Editing a minibinder against archaeal large ribosomal subunit protein uL11

Target, archaeal uL11: MSEVTINGLIEGGKATGGPPFGPALGPLGVNINAIIAEINKKTEGFSGIKVPVKVIVDSATKSFKVEIGAPPTSALILKEIGVAAGAKAKDEVVGNITLEQVKKIAKSKEAKLYGKSIAERVNQVLGTCKSMGVNCENENPKAIIARIKSGEIKL

Starting binder: PTLKEKYIDIFKEVVKITPPELSKKDRLEHRLAWFEYYAEQKYPNASYLEVQEAIKLFKEYIKQ

Modelled complex:
């Protein structure tokens, strides 16, 4: 069994048959267009963001698997709120995010978040917001998490 | 362990997987993106500030 792994970085949804994938995949005799299509399908939710991509090819069978490294939750948060960097000191507040934006991020990272429900995924995003000094609905994210767990806030 | 010791295996792996033909600018971008990905995979509960400090250490590591 011989697996060949190609690591790349592409803008979400905009992978092409150019470097690094085309030149690396061409000699393997695989369906490059199918691989590029799979990459674009898996990264379409990350438009405007550079996404790590791993293409794993079985050279014997010509089969392939595409694994994406979804951008860090912190990077998605910064992009949504238009802030260049998170807090540089504990308890510093650098911005605010709406609950709708939090839900959007949770949906885009479905495969990479802990938790199985939308509420659990939202709470994980809110935990990252707390860590980086981003309030949610102008409140401490811990307060929003508690309201979601109690049922006061419906998702 | 020190912060460098915590992340050193990620430093080494990211350097190992970086395509050697990338320009200096593209190489840094590639390495930072892959570092953040591996850091989140291995240490999902690390604070934002911890990861930012680890990134600073990684940048020093790759300067050599």

All structures and binding effects described here were computed, not measured.

1. E40Q edited the binder's second helix, where E40 lay against target P72, hydrogen-bonded to T73 and formed a salt bridge with K109. The mutant was predicted to bind about as well as the starting design, which remained the running best. The uncharged glutamine only grazed target A70, P71, P72 and K109, suggesting that the glutamate's bonds were dispensable in this design.

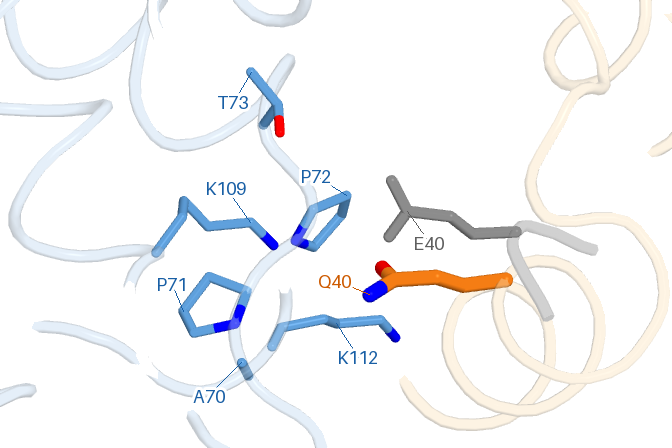
E40Q, with the old side chain gray, the new one orange and target residues, including P72, T73 and K109, blue. Only one of the repeated predictions is pictured each time, with dashes for its possible hydrogen bonds; the text goes by what most predictions agree on, which may be fewer bonds.

2. E29F replaced a second-helix glutamate that touched target L9 and paired with K50. Predicted binding diminished, and the edit was dropped. The mutant could not be placed reliably, so the loss of a negative charge beside the lysine was only a tentative explanation.

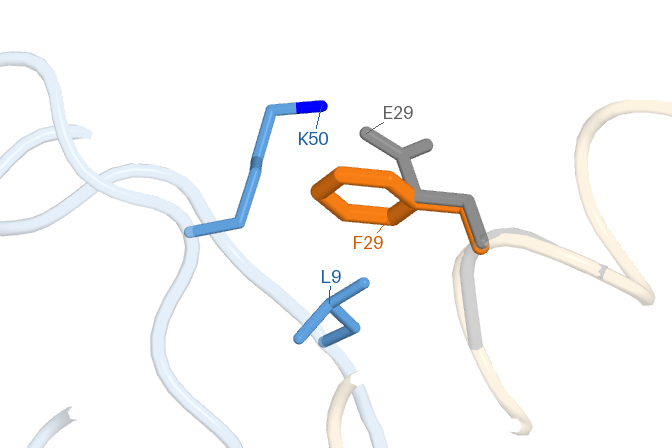
E29F laid onto the earlier design's pose, beside target L9 and K50.

3. E40D shortened the binder glutamate that reached target P72, T73 and K109. Predicted binding was essentially unchanged, and E40 stayed. Aspartate kept the charge but made no lasting contact, probably for lack of reach.

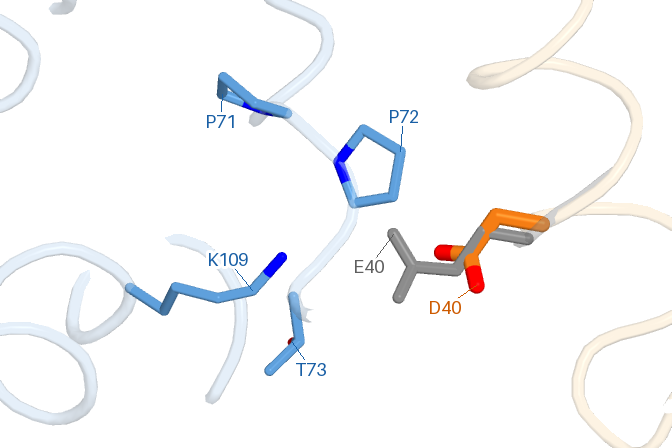
E40D with target P71, P72, T73 and K109.

4. E36D trimmed another second-helix glutamate, which rested on target P72. The mutant was predicted to bind much like the running best and was set aside. Aspartate still met that proline, so the extra length seemed unnecessary.

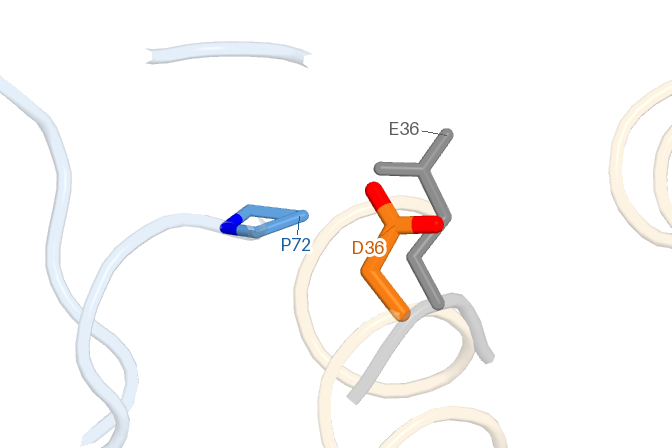
E36D beside target P72.

5. A33K put a long, positive side chain on the second helix, where alanine touched target L9. The edit was predicted neither to boost nor to diminish binding and was not kept. Lysine also leaned on L9 but gained no further partner, while binder E40 and Y48 lost hydrogen bonds. Length alone apparently offered little.

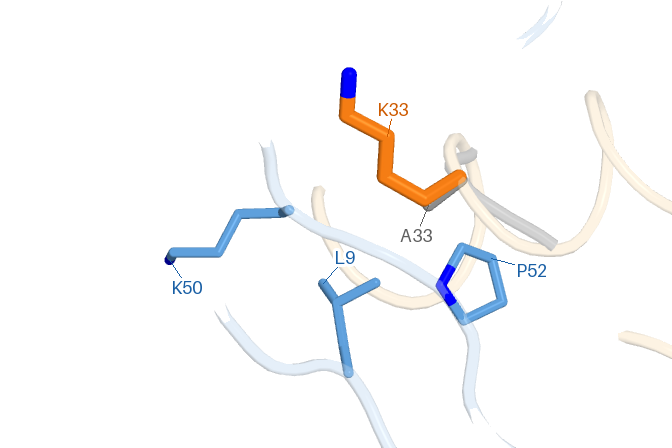
A33K with target L9, K50 and P52.

6. P44I replaced a binder loop proline that sat against target Y114. Predicted binding held level, and proline remained. Isoleucine met target Q124 instead, plausibly an even trade.

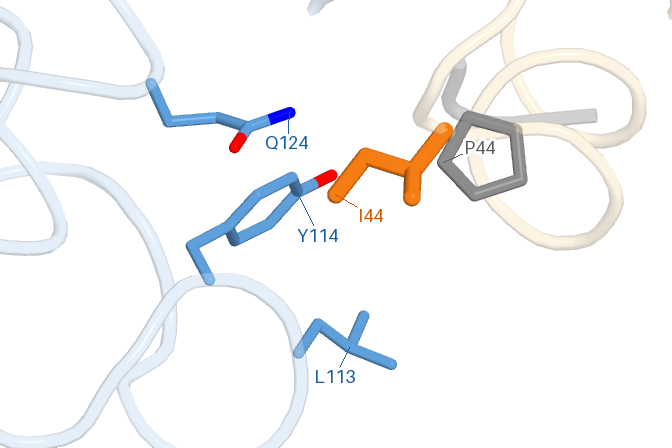
P44I with target L113, Y114 and Q124.

7. I17V removed a carbon from a first-helix side chain touching target N7. This mutant was predicted to bind about equally well, leaving the running best unchanged. Valine, also branched and nonpolar, evidently sufficed to reach N7, and a new contact between binder E21 and target P20 brought no clear benefit.

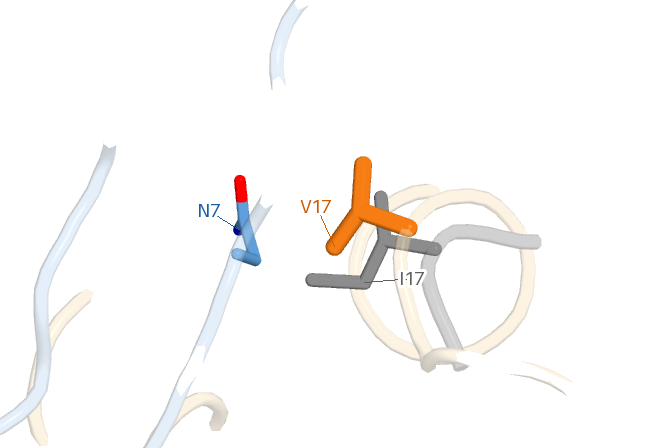
I17V beside target N7.

8. E29D shortened the binder glutamate next to target L9 and K50. No real change in binding was predicted, and E29 stayed. Aspartate gave up L9 but preserved the salt bridge to K50. Read alongside E29F, this suggested that charge mattered more here than nonpolar contact.

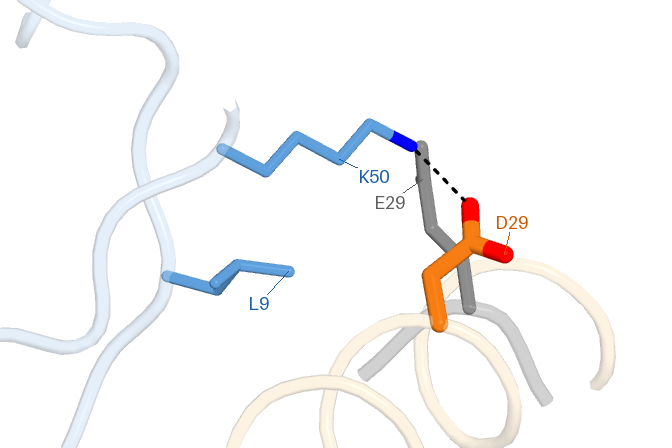
E29D with target L9 and K50.

9. S47H enlarged a serine in the loop before the binder's third helix, where it only brushed target S131. The mutant was predicted to bind better and became the running best. Histidine settled against S131, its ring probably spanning a gap that serine left open.

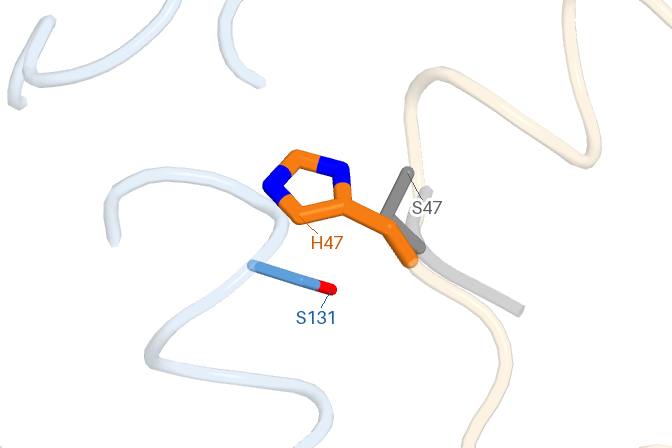
S47H beside target S131.

10. A33F added an aromatic ring to the binder alanine facing target L9. The edit was predicted to boost binding and joined S47H in the running best. Phenylalanine kept L9 and reached target K50, V51, P52 and P72, likely covering a largely nonpolar patch too broad for alanine. Elsewhere, binder E21 gained contact with target P23 and A24, and binder L22 with target P19.

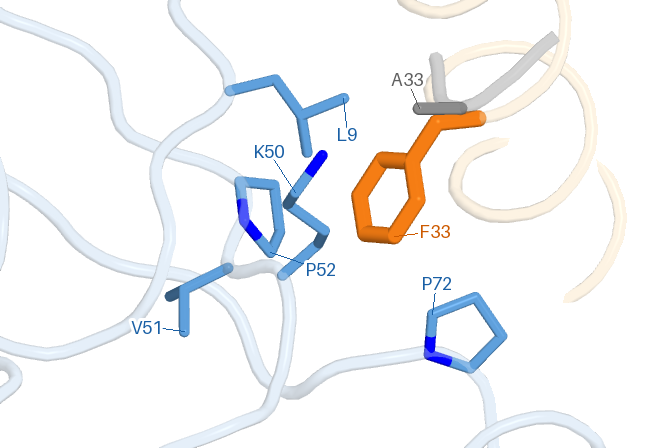
A33F with target L9, K50, V51, P52 and P72.

11. W34Y changed the neighbouring tryptophan, which touched target N7, G8, P52, V53 and K54 and hydrogen-bonded to the G8 backbone. Better binding was predicted, making S47H+A33F+W34Y the running best. Tyrosine retained N7, G8, P52 and the hydrogen bond but let go of V53 and K54. The smaller ring may have fitted more easily beside binder F33, though the contacts alone did not explain the gain.

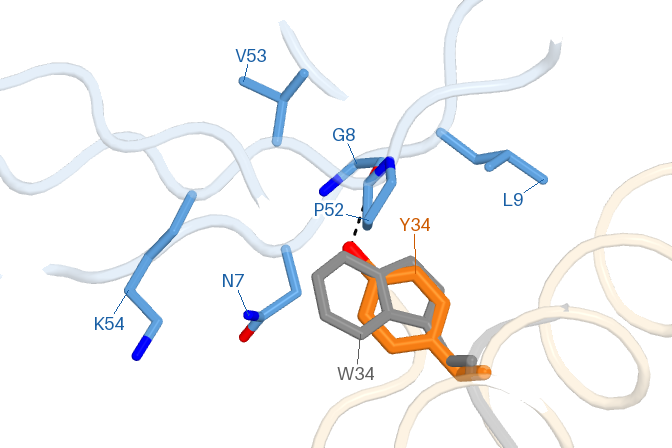
W34Y with target N7, G8, P52, V53 and K54.

12. E21Y replaced a binder loop glutamate lying against target P20, P23 and A24. The mutant was predicted to bind on a par with the running best and was not carried forward. Tyrosine kept those partners and hydrogen-bonded to the P20 backbone, but binder P19 lost touch with that proline, perhaps cancelling the benefit.

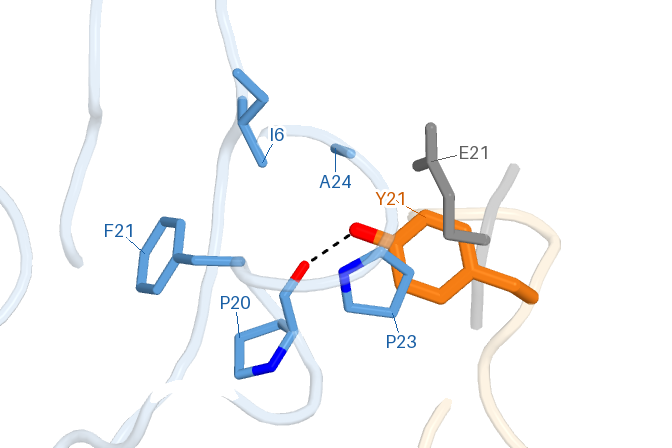
E21Y with target P20, P23 and A24.

13. F33L substituted a branched side chain for the binder ring that now covered target L9, K50, P52 and P72. It was predicted to diminish binding sharply, so F33 stayed. Leucine missed P52 while keeping the others, and binder H30 lost its hydrogen bond to the target N7 backbone. Being hydrophobic was apparently not enough without the ring's broad, flat surface.

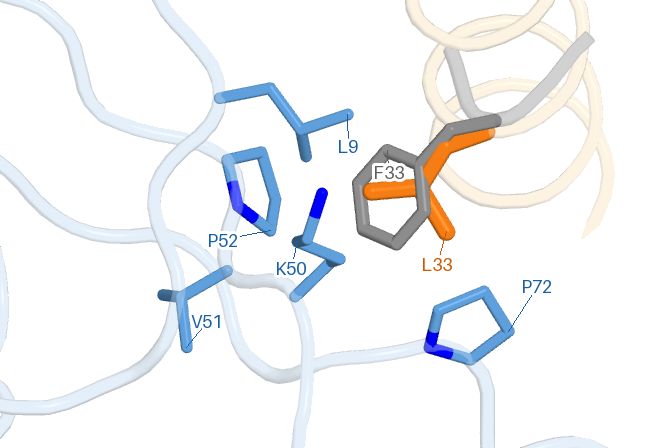
F33L with target L9, K50, P52 and P72.

14. E40M put a nonpolar chain in place of the binder glutamate engaging target P72, T73 and K109. The mutant was predicted to bind far worse and was discarded. Methionine found no stable partner. Glutamine and aspartate had also shed the glutamate's bonds, yet without penalty, so either polarity itself mattered or the updated binder depended more on E40.

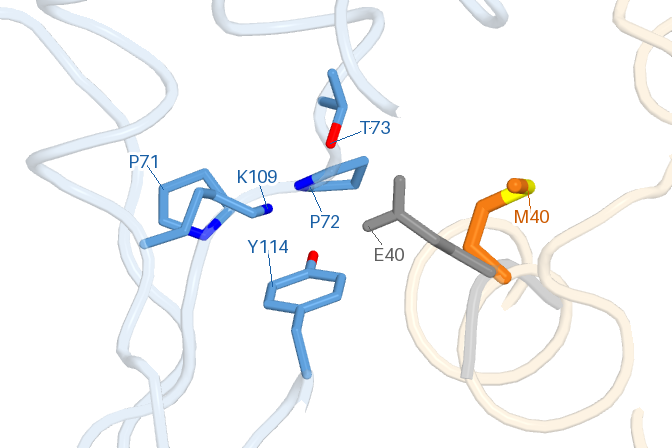
E40M with target P72, T73, K109 and Y114.

15. Y48K replaced a third-helix tyrosine nestled against target S74, G86, S131 and M132, which hydrogen-bonded to the G86 backbone and, through its own backbone, to S131. Predicted binding diminished greatly, and Y48 was retained. Lysine touched only S131 and made neither bond, while binder L49 lost target K88. A flexible, charged chain probably could not replace a ring tipped with a hydroxyl.

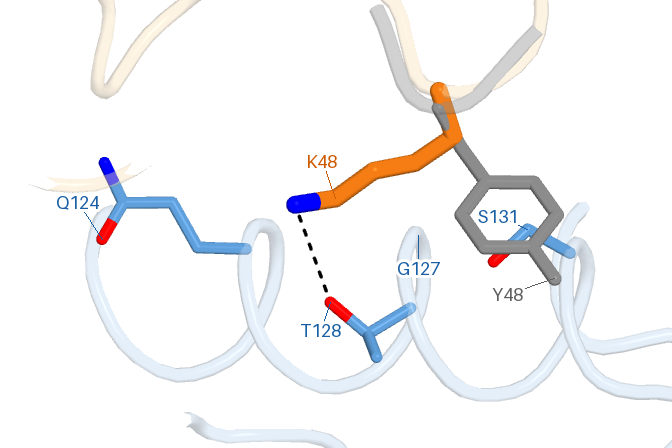
Y48K, with the old binder laid onto the new pose, beside target Q124, G127, T128 and S131.

16. Y37Q exchanged a second-helix tyrosine lying across target P52 and G69 for a smaller polar residue. The mutant was predicted to bind worse and was not kept. Glutamine held P52 but lost G69, suggesting that a flat ring better suited the surface at this glycine.

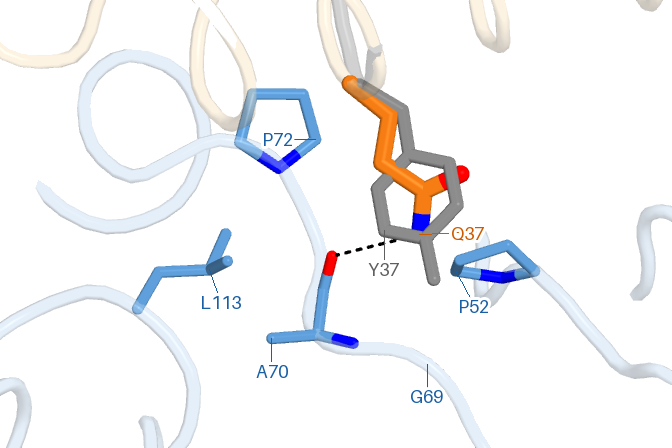
Y37Q with target P52, G69, A70 and P72.

The best design overall carried S47H+A33F+W34Y. It was predicted to bind far better than the starting design, with a confidently modelled interface.

Final binder: PTLKEKYIDIFKEVVKITPPELSKKDRLEHRLFYFEYYAEQKYPNAHYLEVQEAIKLFKEYIKQ

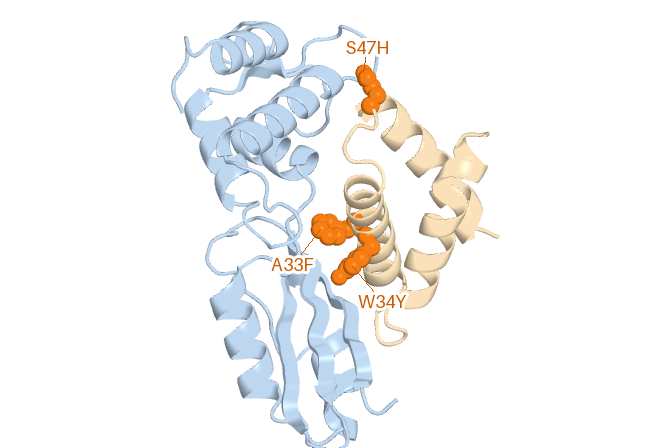
The final complex, with the target pale blue, the binder pale orange and the side chains changed by S47H+A33F+W34Y as orange spheres.

The predictions favored an aromatic face on the binder's second helix, gathered around target P52: F33 reaching L9, K50 and P72, Y34 bonding to the G8 backbone, and Y37 extending to G69. They also favored binder H47 against target S131 and binder Y48 among target S74, G86, S131 and M132. Around these rings, they supported an acidic residue at binder position 29, facing target K50, and a polar one at position 40, with glutamate the best-supported choice. Binder positions 17, 21, 36 and 44 tolerated the edits tried. The changes to avoid were removing the rings at binder positions 33, 37 and 48, and placing hydrophobic side chains at 29 or 40.